Biochemist: The target is a DUF4347 domain-containing protein from Blastopirellula.

Target sequence: MSYGQMILLTAADPWDLERLEAHLCADCEAEPEIGMLISSSPEGARFLELQWEDWAIAVVYESGDIVRQESAEIAQSFAEFREDQERIANCSQRIIVMASDDPEMEHFHDFALLIESLEKLPGAVLFDPENETFS

Starting minibinder: MPPDPREIKRLALFARYLYQDFRKYVRNGDDPEKAASLRERLVEALAYLEEYRDDPVFSPDEKRAFEEMLAFVRR

The two are predicted to dock like this:
Amino acid sequence: MSYGQMILLTAADPWDLERLEAHLCADCEAEPEIGMLISSSPEGARFLELQWEDWAIAVVYESGDIVRQESAEIAQSFAEFREDQERIANCSQRIIVMASDDPEMEHFHDFALLIESLEKLPGAVLFDPENETFS
Amino acid sequence: MPPDPREIKRLALFARYLYQDFRKYVRNGDDPEKAASLRERLVEALAYLEEYRDDPVFSPDEKRAFEEMLAFVRR
């Protein structure tokens, strides 16, 4: 059981990992047992990590032309009848939430609390790429 | 007394992850006990959510996803 979520940030206001960390520190009700900090992958990509003893969530911020191109494809394929299709199509910044495996769903509540906090970001549109479903 | 909208949304999200895994185990066919366990949990979640299928807390996309899950489980 792997949880994942894309959050398209359709408002113009720019974000970054430091700003996301500050928002989650102030708003997120999930309480990681070890903590929350900005880390780097072995390839050097930066992400925000929420760490429990046996489980973790990575929060990745992405922006730029590749994000806009993929947002346009998502809008064309899955937002055809949504009122906000054009706003989605023009989105150039997003958050990717990826969690480590949770086969007994022991951490689902922690994941849900994080998503609820990210949902409050201005212009947030939640999209599940695996199920191809908006929320 | 209406239920907390946050709890309803969380259960809907929970059901979607159960559904996702259930479909994978059904497709693979290599762990029928896990598939049966996932189905049982999914059916329980959907039964609770059915009372709220037209609740305004759900977006049109979420309602469509709920109907898809119901159809899959019933077939």
């Amino acid at each position: 059981m792997s949880y994942g979520q894309m959050i398209l940030l359709t408002a113009a206001d720019p974000w970054d990992l430091e700003r996301l960390e500050a928002h989650l520190c102030a708003d997120c009700e999930a309480e990681p047992e070890i903590g929350m900090l900005i880390s780097s992958s072995p390839e050097g990509a930066r992400f925000l990590e929420l760490q429990w003893e046996d489980w973790a969530i990575a929060v990745v911020y992405e922006s730029g032309d590749i994000v806009r191109q993929e947002s346009a494809e998502i809008a064309q394929s899955f937002a055809e009848f949504r009122e906000d299709q054009e706003r989605i199509a023009n989105c150039s910044q997003r958050i990717i939430v990826m969690a480590s495996d949770d086969p007994e769903m022991e951490h689902f509540h922690d994941f849900a609390l994080l998503i609820e906090s990210l949902e409050k970001l201005p212009g947030a549109v939640l999209f599940d790429p695996e199920n191809e479903t908006f929320s | 007394m209406p239920p907390d909208p946050r709890e309803i949304k969380r259960l809907a999200l929970f059901a979607r992850y159960l559904y996702q895994d259930f479909r994978k185990y059904v497709r693979n066919g290599d762990d029928p006990e896990k598939a049966a366990s996932l189905r049982e949990r999914l059916v329980e979640a959907l039964a609770y959510l059915e009372e709220y299928r037209d609740d305004p807390v759900f977006s049109p996309d979420e309602k469509r996803a709920f109907e898809e899950m119901l159809a899959f489980v019933r077939r």

Structural biologist: All the structures and binding effects here come from prediction, not from laboratory measurement.

Biochemist: What does L13I+R16I do, written as L13->I + R16->I? On the binder's first helix, L13 rests against target F108 and R16 hydrogen-bonds to target S135.

Structural biologist: Predicted affinity falls sharply, and the binder has no reliable placement. Isoleucine cannot make that hydrogen bond and suits helices less well, but either swap could be responsible.

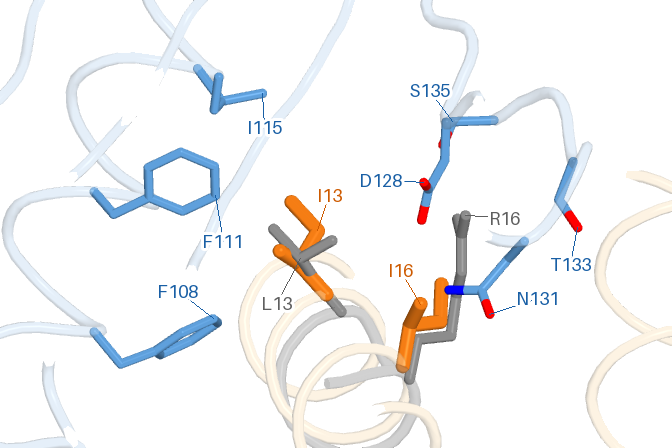
L13->I + R16->I overlaid on the earlier pose near target F108 and S135, with old side chains gray, new ones orange and target residues blue. Throughout, dashed lines are the polar contacts of just the one model drawn; only those that persist from model to model count as bonds in the text.

Biochemist: And Y17->D + Q20->R? Y17 touches target Y3, F108 and F111 and hydrogen-bonds to the G4 backbone; Q20 bonds to target E130 and N131.

Structural biologist: It underperforms badly in silico, with no dependable docking. Replacing a ring among aromatics with a small charged group is probably costly, though Q20->R may contribute.

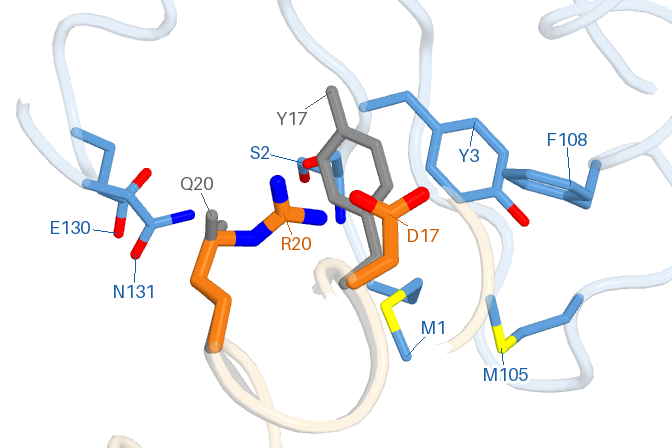
Y17->D + Q20->R overlaid on the earlier pose near target Y3, F108, E130 and N131.

Biochemist: What about R10->N + F14->W? R10 lies against target H109 and salt-bridges to E116; F14 contacts target M105 and F108.

Structural biologist: Predicted affinity drops steeply, and the pose is uncertain. Asparagine gives up the charge, while tryptophan may be too bulky.

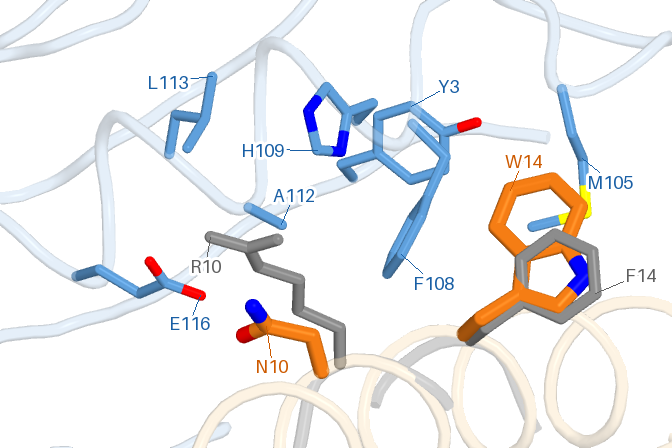
R10->N + F14->W overlaid on the earlier pose near target M105, F108, H109 and E116.

Biochemist: L18 sits against target M105. How does L18->F fare?

Structural biologist: It underperforms by a wide margin in silico. No trustworthy complex emerges; the rigid ring may fit less comfortably than leucine.

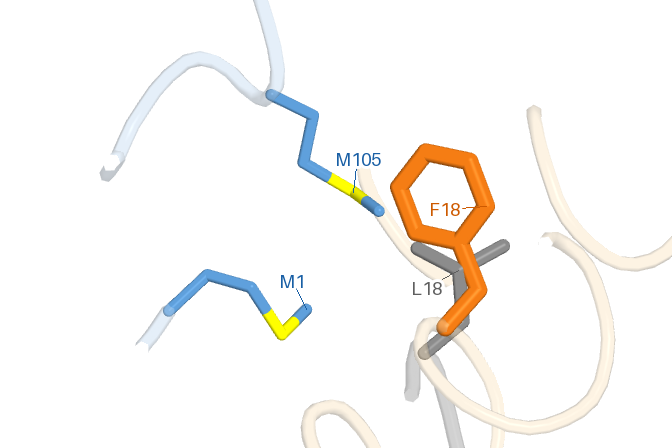
L18->F beside target M1 and M105.

Biochemist: Take Q20->E, at the glutamine bonded to target E130 and N131.

Structural biologist: Predicted affinity falls, leaving the placement in doubt. Glutamate loses the amide's hydrogen-bond donor and would likely repel E130.

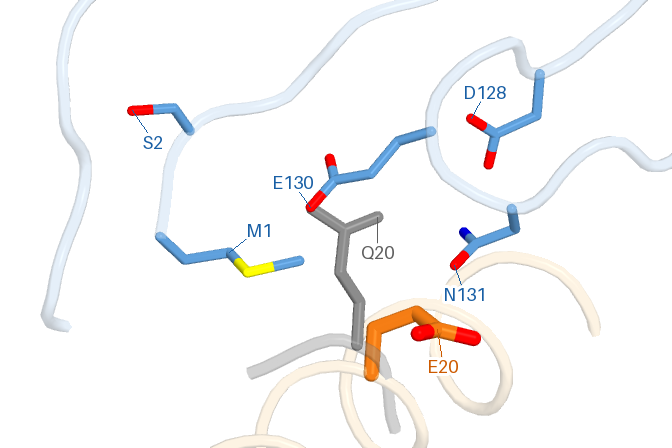
Q20->E near target D128, E130 and N131.

Biochemist: And R16->S alone, where arginine reaches target S135?

Structural biologist: That underperforms in silico, without a settled pose. Serine is presumably too short to span the gap.

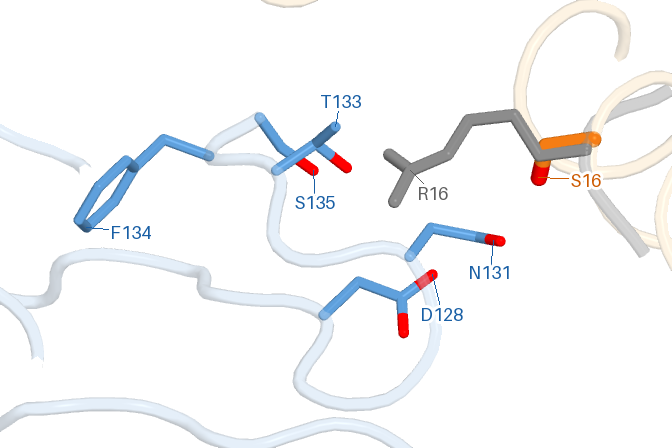
R16->S near target D128, T133 and S135.

Biochemist: How about F14->I + D21->N? F14 meets target M105 and F108, and D21 touches target M1.

Structural biologist: The fall in predicted affinity is large, and the docking unreliable. Isoleucine's branching may sit poorly here, but the two swaps cannot be separated.

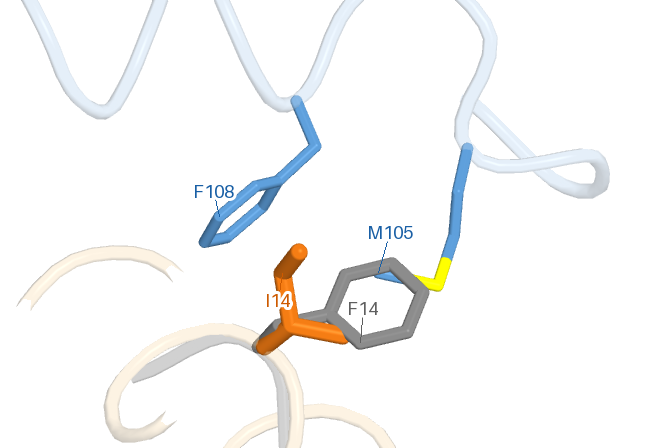
F14->I beside target M105 and F108.

Biochemist: What of R10->T alone, at the contact with target H109 and E116?

Structural biologist: It heavily underperforms in silico, with no credible placement. This isolates position 10 and suggests that arginine's reach and charge matter.

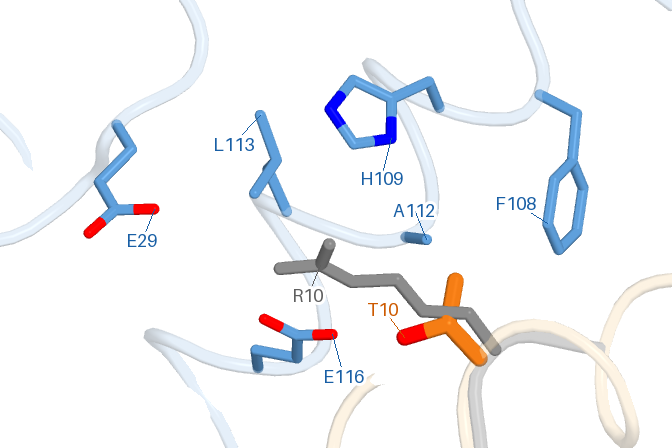
R10->T overlaid on the earlier pose near target H109, A112 and E116.

Biochemist: F22, also on the first helix, has no consistent target contact. What happens with F22->Y?

Structural biologist: Predicted affinity rises sharply, and this variant replaces the start as the incumbent. Y22 makes no lasting target contact either, so the interface offers no explanation. The hydroxyl might help the binder's own fold.

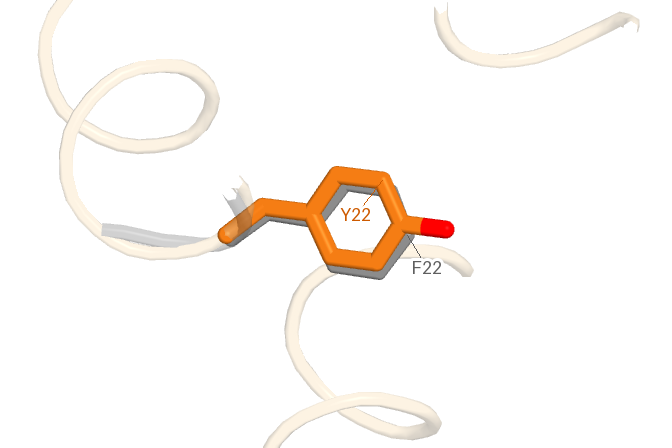
F22->Y, with no target residue close enough to draw.

Biochemist: Then K9->Y + R10->K? K9 has no regular partner on the target, while R10 pairs with target E116.

Structural biologist: It greatly underperforms the incumbent in silico, and the pose becomes uncertain. Keeping the charge at 10 may not suffice without arginine's broad guanidinium group, though Y9 could be at fault.

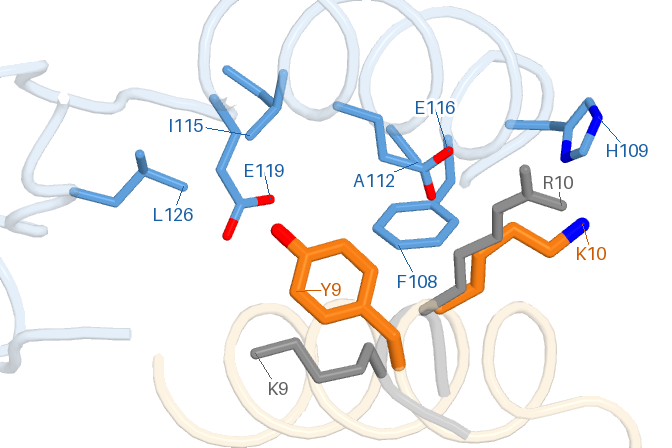
K9->Y + R10->K overlaid on the earlier pose near target A112, I115 and E116.

Biochemist: Consider L13->E + K34->D. L13 touches target F108, and K34, on the second helix, salt-bridges to target E104.

Structural biologist: Predicted affinity plunges, with no convincing complex. Both swaps look unfavorable: one puts charge against an aromatic ring, the other sets acid against acid.

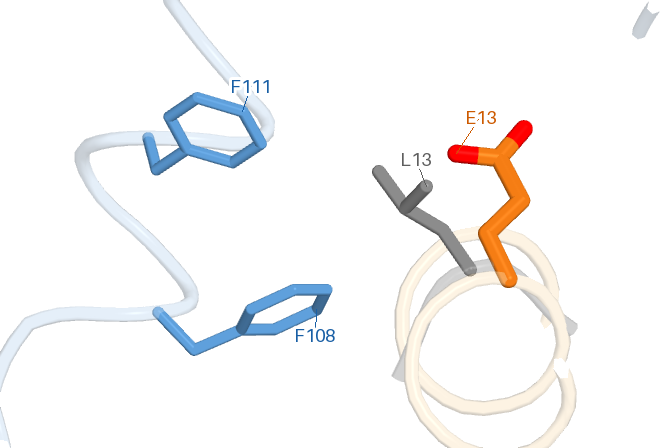
L13->E beside target F108 and F111.

Biochemist: And F14->A + K34->R, changing the contacts with target M105 and F108, and with E104?

Structural biologist: This outperforms in silico and becomes the incumbent. A14 still touches F108, while R34 keeps the salt bridge and adds a hydrogen bond to the target's P103 backbone. Binder Y17 now reaches target M1, and binder R41 meets M105. Alanine may allow closer seating, or arginine's extra bond may account for the gain.

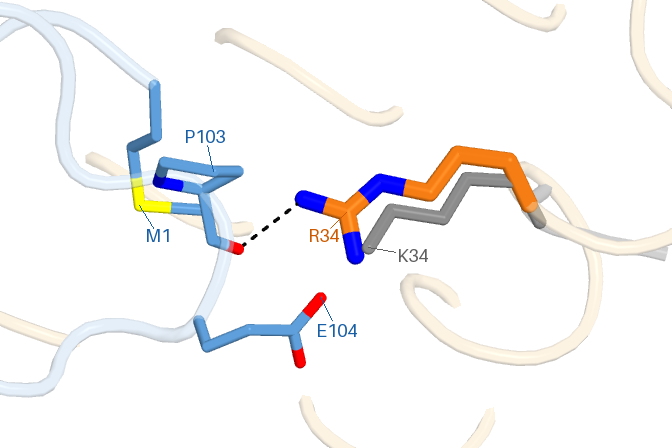
K34->R near target P103 and E104.

Biochemist: On the third helix, what does D61->I + R74->E do? D61 salt-bridges to target R82 and touches F134; R74 has no stable target contact.

Structural biologist: Predicted affinity falls a long way. I61 trades those contacts for target T133, and binder R16 switches from packing against T133 to hydrogen-bonding with it. Losing the acid may hurt, but so might the charge reversal at 74.

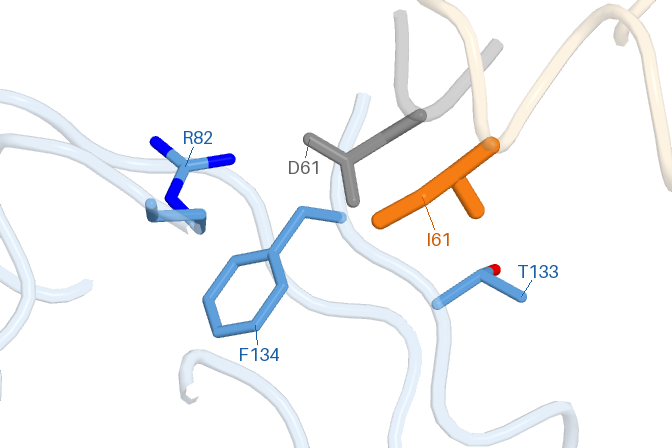
D61->I near target R82, T133 and F134.

Biochemist: What about L13->I + L18->F? L13 now touches target F108 and F111, and L18 meets target M105.

Structural biologist: The variant underperforms in silico. I13 keeps only F108, while F18 reaches target M1 as well as M105. Binder S59 and D61 gain contacts, but R16, Q20 and R41 lose packing, suggesting a less snug first helix.

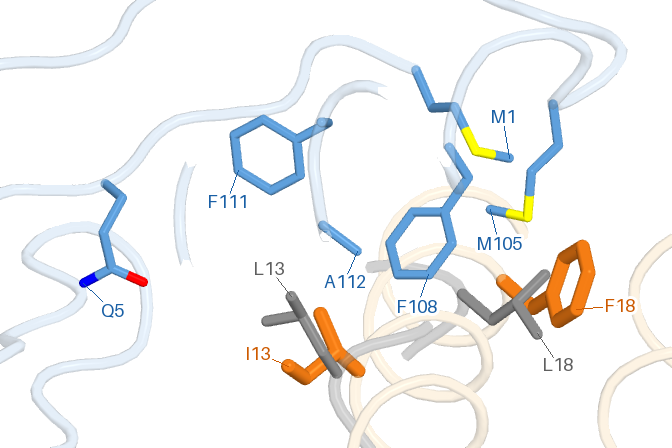
L13->I + L18->F near target M1, M105, F108 and F111.

Biochemist: And L13->F + A14->F? Both old residues touch target F108, and L13 also touches F111.

Structural biologist: There is a steep fall in predicted affinity, and no firm pose. Two adjacent rings probably crowd this patch, although the start accommodates F14 beside leucine.

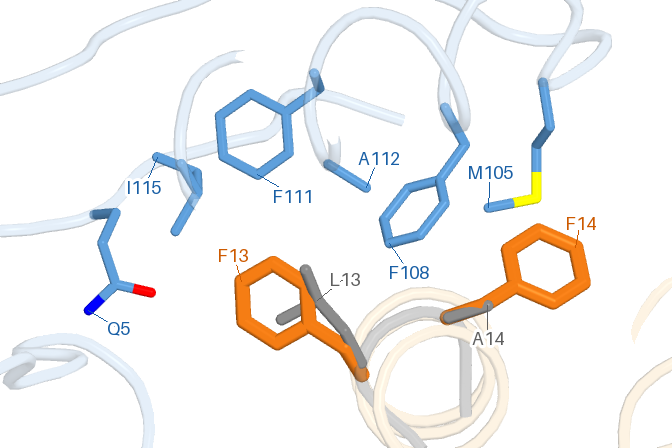
L13->F + A14->F near target M105, F108 and F111.

Biochemist: How does L18->F + R23->L do? L18 contacts target M105, and R23 hydrogen-bonds to target N131.

Structural biologist: In silico, it underperforms severely. F18 again touches target M1 and M105, but L23 loses hold of the target, and binder R16 and R41 lose packing. The missing hydrogen bond plausibly compounds an awkward ring.

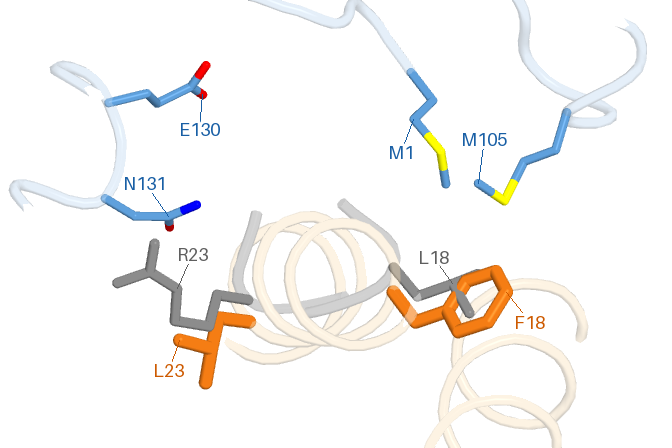
L18->F + R23->L near target M1, M105 and N131.

Biochemist: Take R16->Q. In the incumbent, R16 salt-bridges to target D128, touches T133 and hydrogen-bonds to S135.

Structural biologist: Predicted affinity falls. Q16 bonds to target N131 instead, binder Q20 loses its own bond there, and binder D61 leaves target R82. New contacts from binder R34, S59 and D61 apparently cannot compensate. As with serine, arginine's length and charge seem to be missed.

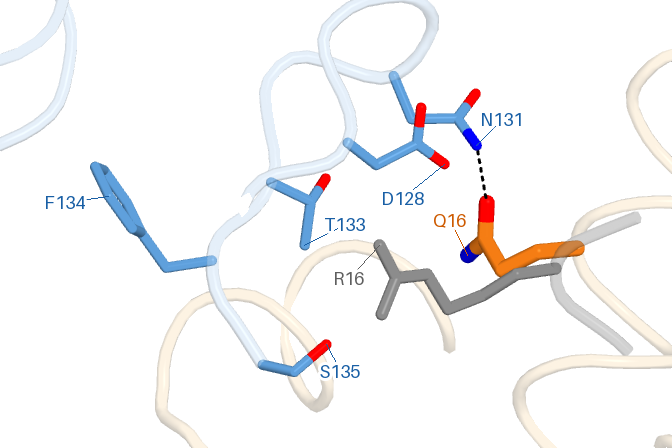
R16->Q near target D128, N131, T133 and S135.

Biochemist: And R16->Q + R34->Y, where R34 holds the target's P103 backbone and E104?

Structural biologist: It underperforms drastically in silico, with no secure placement. Since R16->Q alone costs less, tyrosine likely adds damage by removing the E104 salt bridge.

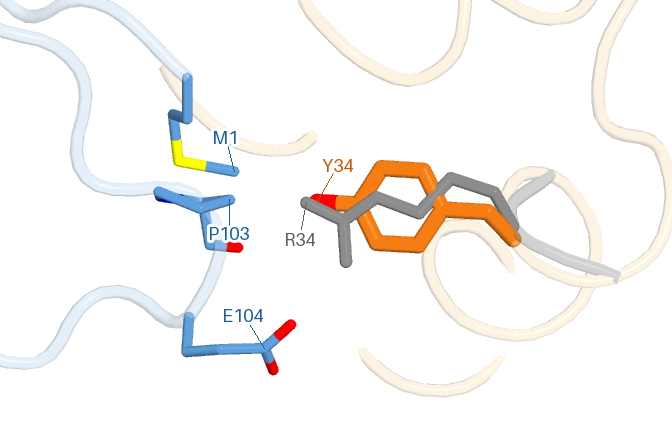
R34->Y overlaid on the earlier pose near target P103 and E104.

Biochemist: What about F58->L + A65->Q? F58, in a loop, has no persistent target contact, and A65, on the third helix, only grazes target T133.

Structural biologist: Predicted affinity rises, giving a new incumbent. L58 stays off the interface, while Q65 hydrogen-bonds to T133. Binder S59 engages target F134 and S135, and binder D61 gains T133 while losing its R82 salt bridge. Glutamine's reach may help, though the loop swap could share the credit.

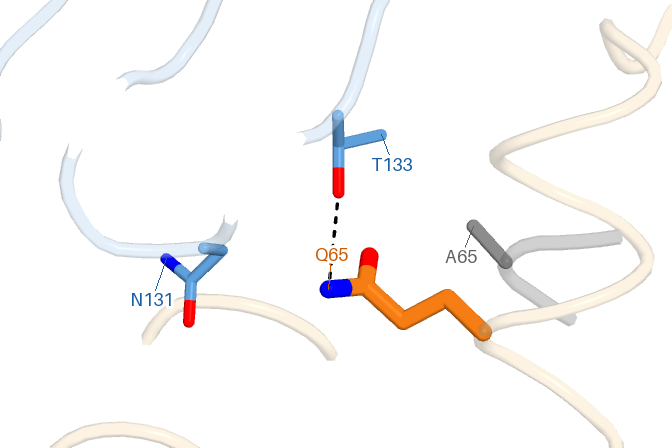
A65->Q near target N131 and T133.

Biochemist: Which design is best overall?

Structural biologist: That one, carrying F14->A + F22->Y + K34->R + F58->L + A65->Q. It far outperforms the start in silico, with a confidently modelled interface.

Final sequence: MPPDPREIKRLALAARYLYQDYRKYVRNGDDPERAASLRERLVEALAYLEEYRDDPVLSPDEKRQFEEMLAFVRR

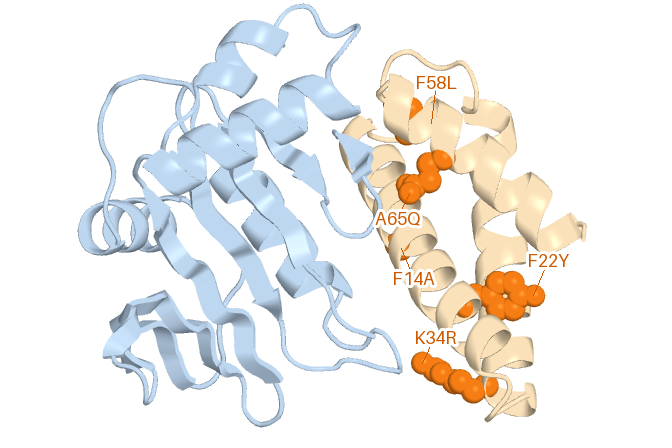
The whole final complex, with the target pale blue, the binder pale orange and the changed side chains as orange spheres.

Biochemist: So what does this target want from a binder?

Structural biologist: The predictions favor a helix presenting L13, a small A14, Y17 and L18 to the hydrophobic patch of target M1, Y3, M105, F108 and F111. Around it, they favor arginines at binder positions 10, 16 and 34, facing target E116, D128 and E104, and hydrogen-bonding Q20 and R23 at target N131. Binder S59, D61 and Q65 offer polar groups to target T133 and F134, and tyrosine is preferred at 22, away from the interface.

They disfavor extra bulk at 18, shortening those arginines, and an acid at 20. Acids at 13, 17 or 34 also look unpromising, though that evidence, like the support for A14, R34 and Q65, comes from paired swaps.